# Fitting an antibody to a Burkholderia minor tail protein

The surface this antibody Fv covers is a patch of short strands and loops, edged by helices, on a minor tail protein from the Burkholderia cepacia complex. It mixes hydrophobic side chains, charged groups and exposed backbone.

The target sequence is: MTLKTSGLDFKRFYNDSKFWHEDTYNDDVLLHVDGRVLSPDADPSGVKDNAVVEIRSGWVDNIPADVAGGADGMSLKNYFLHWQKQQSTATLVVECPREYLEAVIAAVTATGGKVQGSGQ

The starting design is: VH: EVQLVESGGSVVQPGRALRLSCAASGIRLFKLATYWVRQAPGKGLEWLGYIINDDGDTYYADSVKGRFTISRDNSKNTLYLQMNSLRIEDTAVYYCAKQDNVWRRPYNTAVVWGQGTTVTVSS VL: QSVLTQPRSVSGSPGQSVTISCTGTSSDVDRLLYVSWYQQHPGKAPKFMIYDTSKRASGVPDRFSGSKSGNTASLIISGLQAEDEADYYCSSLTDDLLLVFGGGTQLTVL

Predicted starting complex, target first:
């Protein structure tokens, strides 16, 4: 099943240093950009933001431990999906006085957020 | 080291089916695209089809589309070629191969052919 | 008809250089992608020489090199030796993810 995304999102993924450490590798990557194979000689940063990028093949190894559920490697398609999901959510740790805890939880919930890790 | 070993070639009659195997060692097939190629006696190389990484999408040459199916058993690290409705012109040595490198610094890219398995279709 | 055109034969003397060309001849190969070169001696399996246009396969001497310009790829063999006498094939990926082979070139070392 081919994954389609925009050139803008693909480039943001490609350049996200949280997902790409120096020892993070990919192999067998085949991309279509507007229906044509991206040449192995091409710089992905030259892809237009509004291009349609299709991930046709690819595998990623040595994935940083904290970005994809602890997996050592996965398909490039699935790795992009993990990145994409992370772009649509934010996770933060809140420290507040105990008497305000219930109000903070309510505010998070009222805005569509989820609360994990109750105190005690 | 990376090795690919084909097996299953034999002599069969036209119209019959045959399944070829390609056992891999030194690499995991589900991580990489792999493909089948054949060479008829006295002829050049003919690509038959691809199977690509985790999702296992397949692509076929027009000459075999609808008759041949490529599959992979990840637990056995083995690639298969199912050949149906065999014809005399399918007589060839069949090879599996692993190829390709990519734009983001792939390490330890192995480019390797198997030694081949012979299929003869005759009556 | 092969969609990649190679000369039927080339020849050279020991110690000299030859170039084998591989040219796309249809809209399906209007540019060459992931070019590989293969050597095949009589009765033997093919062997990868060059992949990804210019990268040498493991164990291939550096007198073999590859390049590409436009829709033509080249295998350059310098310092010819008798064992280089073989058939040579090129391959390219199409935009539809099909792999195509050239018809092959017979190299003779005179």
């Amino acid at each position: 099943m081919t994954l389609k995304t925009s050139g803008l999102d693909f480039k943001r993924f490609y350049n996200d240093s949280k997902f790409w450490h120096e020892d993070t590798y990919n192999d067998d990557v085949l991309l279509h950009v507007d229906g044509r194979v991206l040449s192995p000689d091409a710089d992905p940063s030259g892809v237009k933001d509004n291009a349609v990028v299709e991930i046709r093949s690819g595998w990623v190894d040595n994935i940083p431990a904290d970005v994809a559920g602890g997996a050592d490697g996965m398909s490039l398609k699935n790795y992009f999906l993990h990145w994409q999901k992370q772009q649509s959510t934010a996770t933060l740790v809140v420290e507040c006085p105990r008497e305000y805890l219930e109000a903070v939880i309510a505010a998070v919930t009222a805005t569509g957020g989820k609360v994990q890790g109750s105190g005690q | 080291e990376v090795q690919l070993v084909e097996s299953g070639g034999s002599v069969v009659q036209p119209g019959r089916a045959l399944r070829l195997s390609c056992a891999a060692s030194g690499i995991r097939l589900f991580k990489l695209a792999t493909y089948w190629v054949r060479q008829a006696p006295g002829k050049g190389l003919e690509w038959l089809g691809y199977i690509i990484n985790d999702d296992g999408d397949t692509y076929y040459a027009d000459s075999v589309k609808g008759r041949f199916t490529i599959s992979r058993d990840n637990s056995k690290n083995t690639l298969y070629l199912q050949m149906n409705s065999l014809r005399i012109e399918d007589t060839a040595v069949y090879y599996c191969a692993k190829q390709d490198n990519v734009w983001r610094r792939p390490y330890n890219t192995a480019v390797v052919w198997g030694q081949g398995t012979t299929v003869t279709v005759s009556s | 008809q092969s969609v990649l055109t190679q000369p039927r034969s080339v020849s050279g003397s020991p110690g000299q250089s030859v170039t084998i060309s591989c040219t796309g001849t249809s809209s399906d190969v209007d540019r060459l992608l992931y070019v590989s070169w293969y050597q095949q001696h009589p009765g033997k399996a093919p062997k990868f020489m060059i992949y990804d246009t210019s990268k040498r396969a493991s164990g291939v001497p550096d007198r073999f090199s590859g390049s590409k310009s436009g829709n033509t790829a080249s295998l350059i063999i310098s310092g010819l030796q008798a064992e280089d006498e073989a058939d040579y094939y090129c391959s390219s990926l199409t935009d539809d993810l099909l792999l195509v082979f050239g018809g092959g070139t017979q190299l003779t070392v005179l």

Numbering runs sequentially along each chain, VH and VL included. All structures and changes in binding here are predictions, not measurements. Each candidate is built on the running best and compared with it.

## The aromatic contacts

What happens with VH Phe30 to Trp and VH Trp103 to Phe? The candidate ranks far worse. In the starting design, Phe30 rests against target Trp59, while Trp103 sits among target Phe10, Tyr14, Val29, Leu31 and Pro44. The model cannot place the variant reliably, so it is unclear which resized ring is responsible.

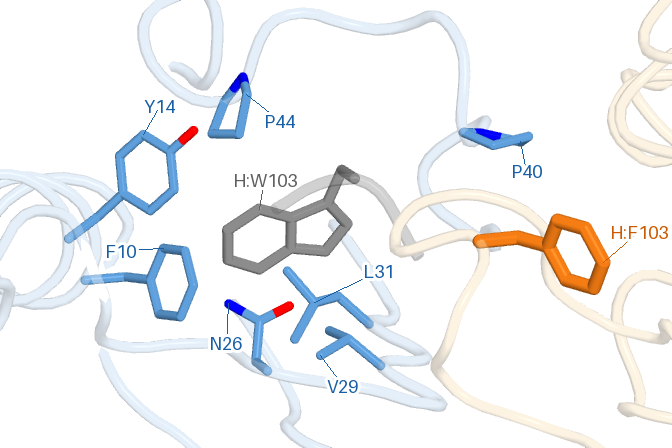
VH Trp103 to Phe, overlaid on the earlier pose near target Tyr14, Val29 and Leu31, with the old side chain gray, the new one orange and target residues blue. These views use one predicted model apiece and draw its polar contacts as dashes; the text goes by what most predictions agree on, which may be fewer bonds.

How about VH Phe30 to Tyr with VL Leu93 to Tyr? This pair underperforms badly in silico. The original residues make nonpolar contacts with target Trp59 and Leu30, respectively. Tyrosine adds bulk and a hydroxyl that may suit one site or both poorly, but no dependable pose emerges to check.

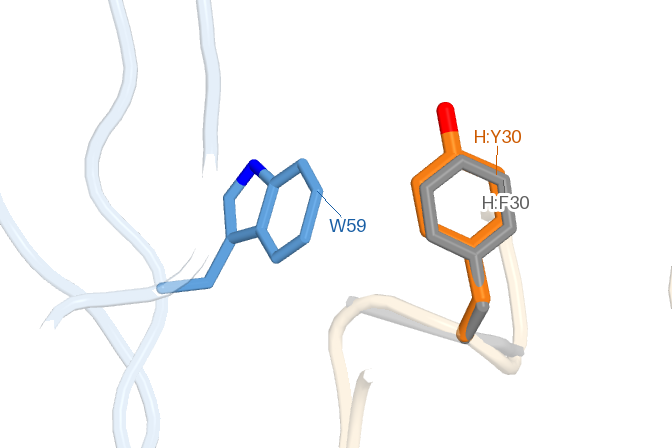
VH Phe30 to Tyr beside target Trp59.

## The Asp28 loop and its charged surroundings

What do VH Ala33 to Asn and VH Val102 to Ala do? The candidate ranks better and becomes the running best. Ala33 bonded to target Asp28 only through its backbone. Asn33 keeps that link, and its amide adds hydrogen bonds to the target's Asp28 backbone and Ser57. Ala102 settles against target Asp27, which valine only grazed, and VH Asn101 gains contact with target Leu30. A closer polar fit plausibly helps, though the substitutions share the credit.

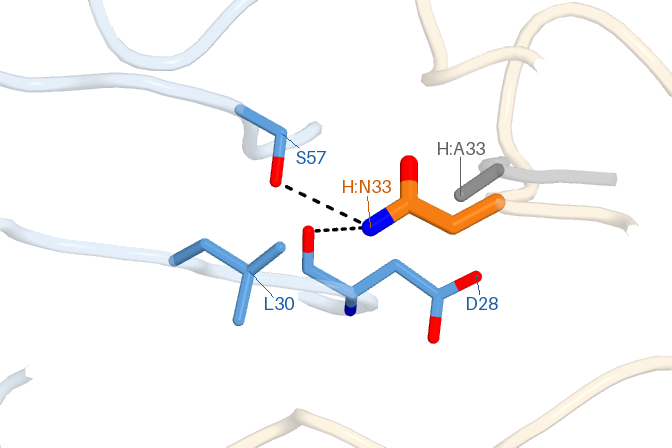
VH Ala33 to Asn with target Asp28, Leu30 and Ser57.

Where do VH Arg105 to Ser and VL Asp30 to Arg lead? By the model, to a design less likely to bind. Arg105 paired with target Asp27, whereas serine just leans on target Tyr25. VL Asp30 paired with target Arg36, whereas arginine brings a like charge and finds no stable partner. Neighboring CDR-H3 contacts also slip, so the loss may extend beyond the salt bridges.

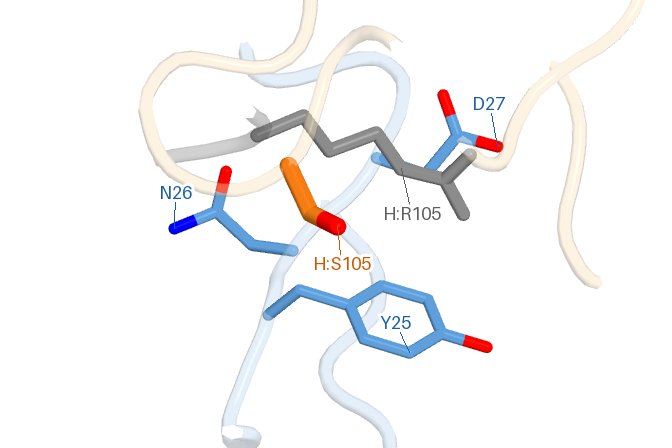
VH Arg105 to Ser near target Tyr25, Asn26 and Asp27.

What about VH Lys31 to Ile and VL Leu33 to Lys? They rank worse. Ile31 still touches target Trp59 but cannot keep lysine's salt bridge to target Asp61. Leu33 lay against target Val37 and Ser39, while Lys33 bonds to the Val37 backbone and puts its positive charge near target Arg36. Poorer charge matching at both sites is a reasonable explanation.

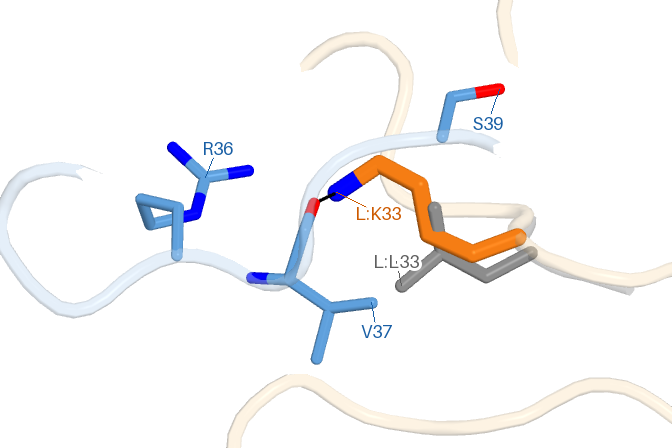
VL Leu33 to Lys beside target Arg36, Val37 and Ser39.

How does the model take VH Asn33 to Pro with VH Gln99 to Tyr? It ranks them far worse and finds no convincing pose. Proline has neither the backbone NH nor the side-chain amide that Asn33 offered target Asp28 and Ser57. Tyrosine might also crowd a spot where Gln99 only brushed Asp28.

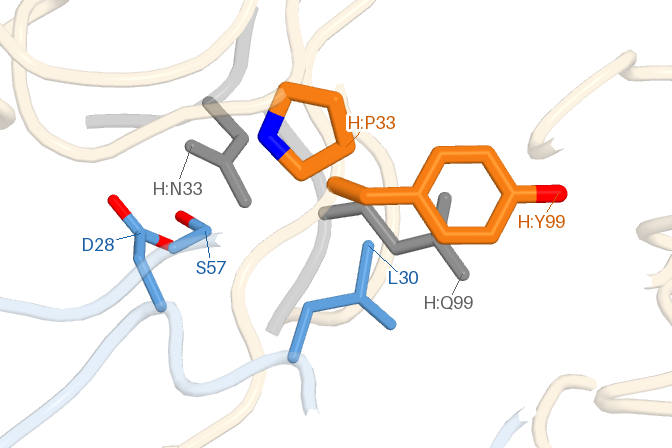
VH Asn33 to Pro and VH Gln99 to Tyr around target Asp28, Leu30 and Ser57.

## CDR-H3 and the loops on either side

What comes of VH Trp103 to Phe with VH Pro106 to Thr? The candidate outperforms the running best in silico and replaces it. Phe103 gives up tryptophan's hydrogen bond to target Tyr14 but nestles among target Tyr14, Val29, Leu31 and Leu38. Pro106 had no lasting contact, while the Thr106 hydroxyl bonds to the backbone of target Asn26. VH Arg105 now engages Tyr14 too. Since Phe103 is acceptable here, Trp30 looks the likelier problem in the first candidate, although the backgrounds differ.

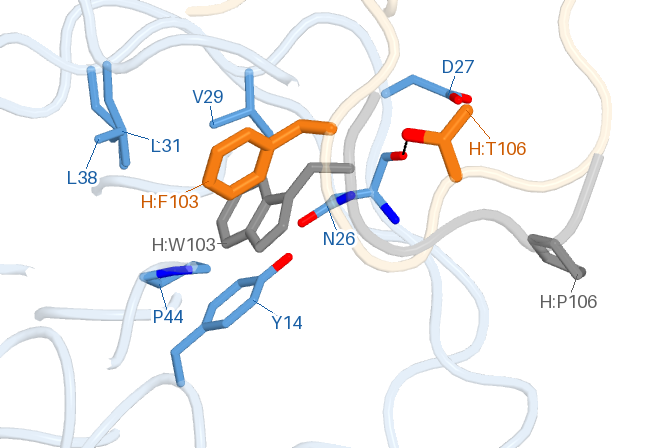
VH Trp103 to Phe and VH Pro106 to Thr among target Tyr14, Asn26, Val29, Leu31 and Leu38.

And VH Arg105 to Ala with VL Arg31 to Asp? This design is predicted to be less likely to bind. Arg105 lay along target Tyr14 and Trp20, and VL Arg31 bonded to the backbone of target Val37. Neither replacement keeps a stable contact. Aspartate might seem a better neighbor for target Arg36, but reach and hydrogen bonding may matter more.

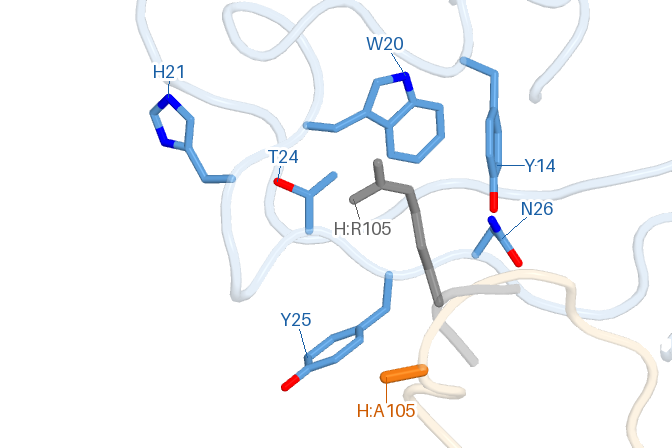
VH Arg105 to Ala near target Tyr14, Trp20 and Asn26.

What follows from VH Asn53 to Arg and VL Asp30 to Asn? The ranking falls steeply, and no trustworthy pose remains. Asn53 sat close against target Gly58 and bonded to its backbone, a niche probably too tight for arginine. Neutralizing VL Asp30 also removes the charge that paired with target Arg36.

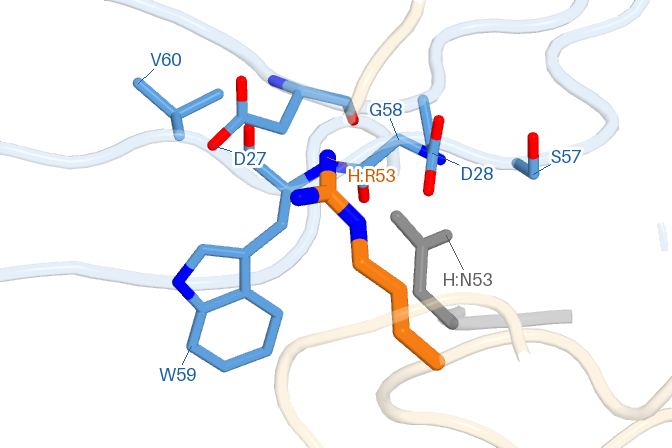
VH Asn53 to Arg, overlaid on the earlier pose near target Ser57, Gly58 and Trp59.

Do VH Phe103 to Tyr and VL Asp52 to Tyr shift things? The candidate ranks about the same, so the running best stays. The Tyr103 hydroxyl bonds to the backbones of target Leu31 and Leu38, but both this ring and VH Arg105 lose contact with target Tyr14, so gains and losses may cancel. Either residue at VL 52 only skims target Pro40.

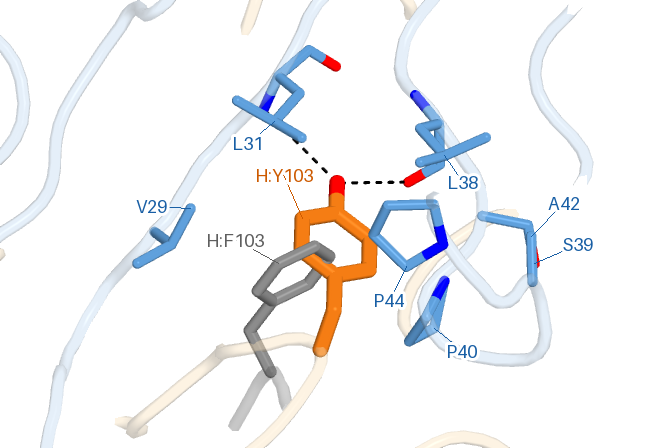
VH Phe103 to Tyr among target Val29, Leu31, Leu38 and Pro44.

## The binder's acidic residues

How do VH Asp54 to Glu and VL Leu93 to Arg fare? They underperform by a wide margin in silico. Glu54 keeps aspartate's hydrogen bond to target Ser75 and also reaches target Trp59 and Asn78. Arg93, like leucine, hardly meets target Leu30. VH Asn53 no longer presses on target Gly58, nor VL Leu97 on target His32, but the contacts do not explain so large a drop.

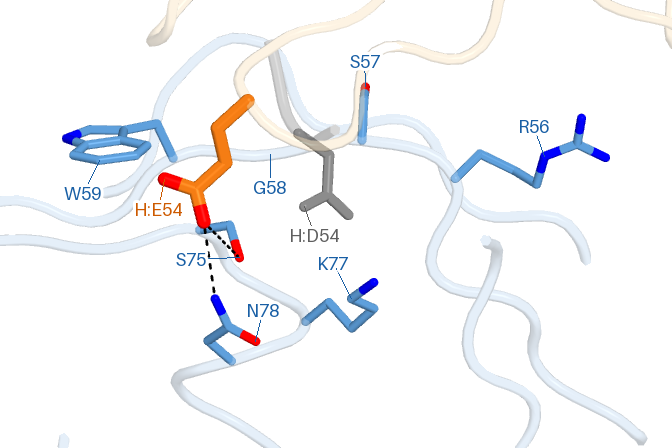
VH Asp54 to Glu near target Trp59, Ser75 and Asn78.

What is the effect of VH Asp55 to Ala with VH Asn101 to Val? The ranking holds roughly level, and neither is kept. Alanine forfeits a salt bridge to target Lys77 and a hydrogen bond to the target's Met1 backbone. Val101 retains the backbone bond to target Asp28 and adds packing against Asp28 and Leu30, which may offset that loss.

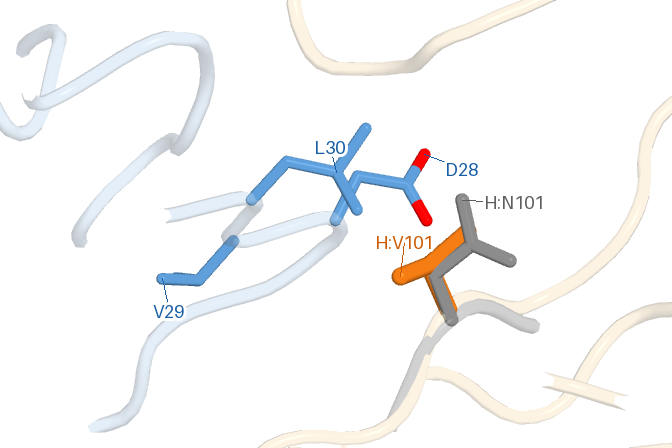
VH Asn101 to Val beside target Asp28, Val29 and Leu30.

What if the substitutions are VH Asp57 to Glu and VL Asp95 to Ala? The candidate ranks worse. Either acid at VH 57 only grazes the target's N-terminus. VL Asp95, however, formed a salt bridge with target Arg36 and hydrogen bonds to target His32 and the Val37 backbone. Alanine keeps none of these, making it the likelier cause.

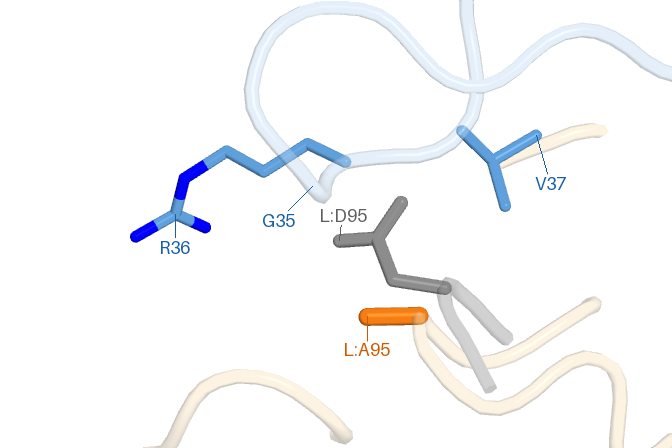
VL Asp95 to Ala next to target Gly35, Arg36 and Val37.

How does VH Tyr107 to Gln with VL Asp30 to Leu compare? It performs much like the running best in silico, and is not carried forward. Gln107 preserves tyrosine's contact with target Tyr25 and adds a backbone bond to target Asp27. VL Leu30 drops the salt bridge to target Arg36. That bridge thus seems dispensable here, which casts suspicion on the partner substitutions in the earlier VL Asp30 candidates.

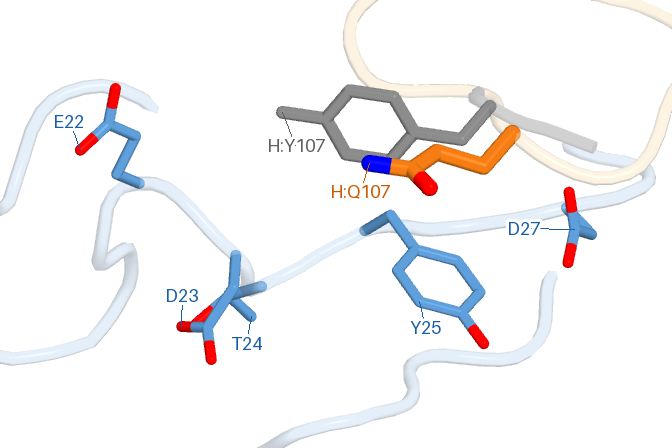
VH Tyr107 to Gln near target Thr24, Tyr25 and Asp27.

## Around target Ser57, Gly58 and Leu30

Where do VH Asn53 to Tyr and VL Arg31 to Lys land? Far below the running best in the ranking, with no reliable pose. Lysine keeps the charge at VL 31 but may miss arginine's bond to the target's Val37 backbone. Tyrosine, like arginine before it, is much larger than Asn53, again suggesting limited room at target Gly58, though neither was tried alone.

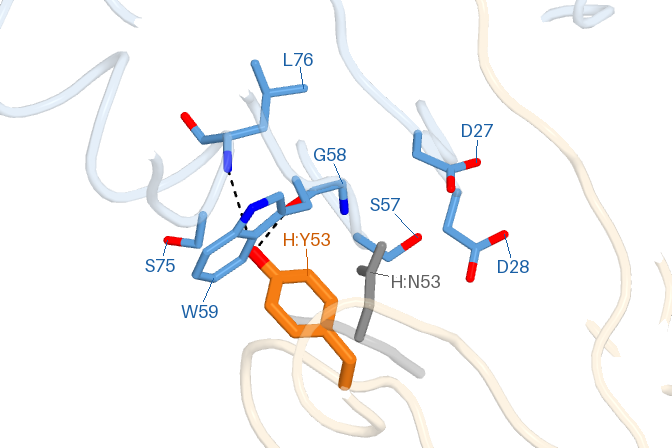
VH Asn53 to Tyr near target Ser57, Gly58 and Trp59.

What do VH Ile52 to Phe and VH Asn101 to His bring? The model judges this candidate more likely to bind, and it becomes the running best. Ile52 touched target Ser57, and the phenyl ring extends that contact to target Leu30. His101 keeps the backbone bond to target Asp28, packs against Asp28 and Leu30, and pairs backbone to backbone with target Val29. Together the rings probably cover Leu30 more fully.

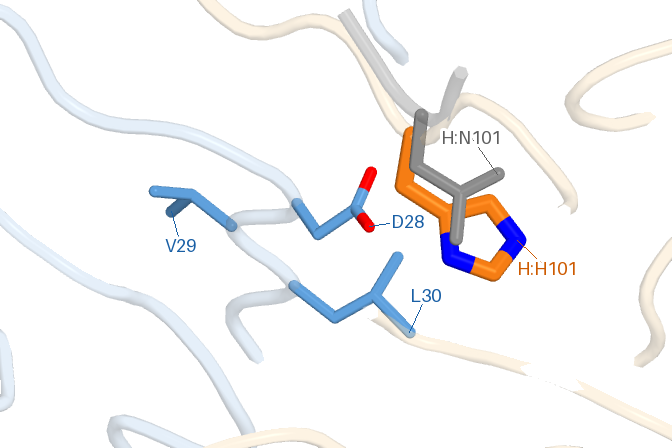
VH Asn101 to His beside target Asp28, Val29 and Leu30.

## The whole interface

The best design overall ranks far better than the start and has a confidently predicted interface. It carries VH Ala33 to Asn, Ile52 to Phe, Asn101 to His, Val102 to Ala, Trp103 to Phe and Pro106 to Thr, with VL unchanged.

Its sequence is: VH: EVQLVESGGSVVQPGRALRLSCAASGIRLFKLNTYWVRQAPGKGLEWLGYIFNDDGDTYYADSVKGRFTISRDNSKNTLYLQMNSLRIEDTAVYYCAKQDHAFRRTYNTAVVWGQGTTVTVSS VL: QSVLTQPRSVSGSPGQSVTISCTGTSSDVDRLLYVSWYQQHPGKAPKFMIYDTSKRASGVPDRFSGSKSGNTASLIISGLQAEDEADYYCSSLTDDLLLVFGGGTQLTVL

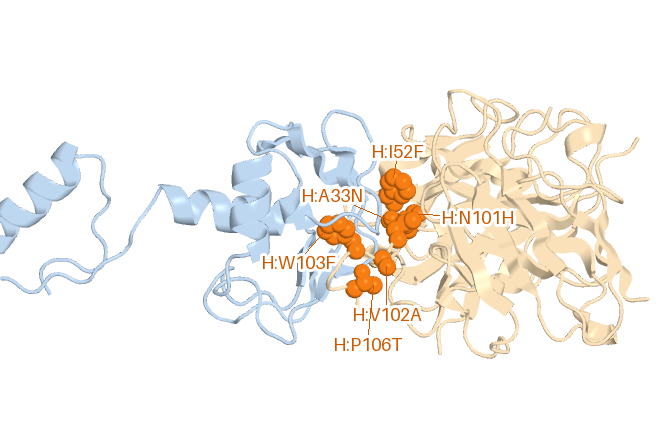
The final complex, with the target pale blue, the binder pale orange and side chains that differ from the start as orange spheres.

The predictions favor a binder that combines hydrophobic cover with hydrogen bonds to the target's backbone. That means Phe or Tyr at VH 103 against target Val29, Leu31 and Leu38, and rings at VH 52 and 101 over target Leu30. Compact polar side chains suit VH 33, 53 and 106, reaching the backbones of target Asp28, Gly58 and Asn26, respectively.

Around that core, the model favors keeping VH Phe30 and Lys31 at target Trp59 and Asp61, VH Arg105 along target Tyr14 and Trp20, and VL Arg31 and Asp95 at target Arg36 and Val37. VH 107 and VL 30 and 52 look more forgiving.

The less favored designs have larger side chains at VH 30, 53 or 54 or VL 93, proline at VH 33, a short residue at VH 105, or added positive charge near target Arg36. Because every substitution came with a partner, these cautions are inferences about single positions.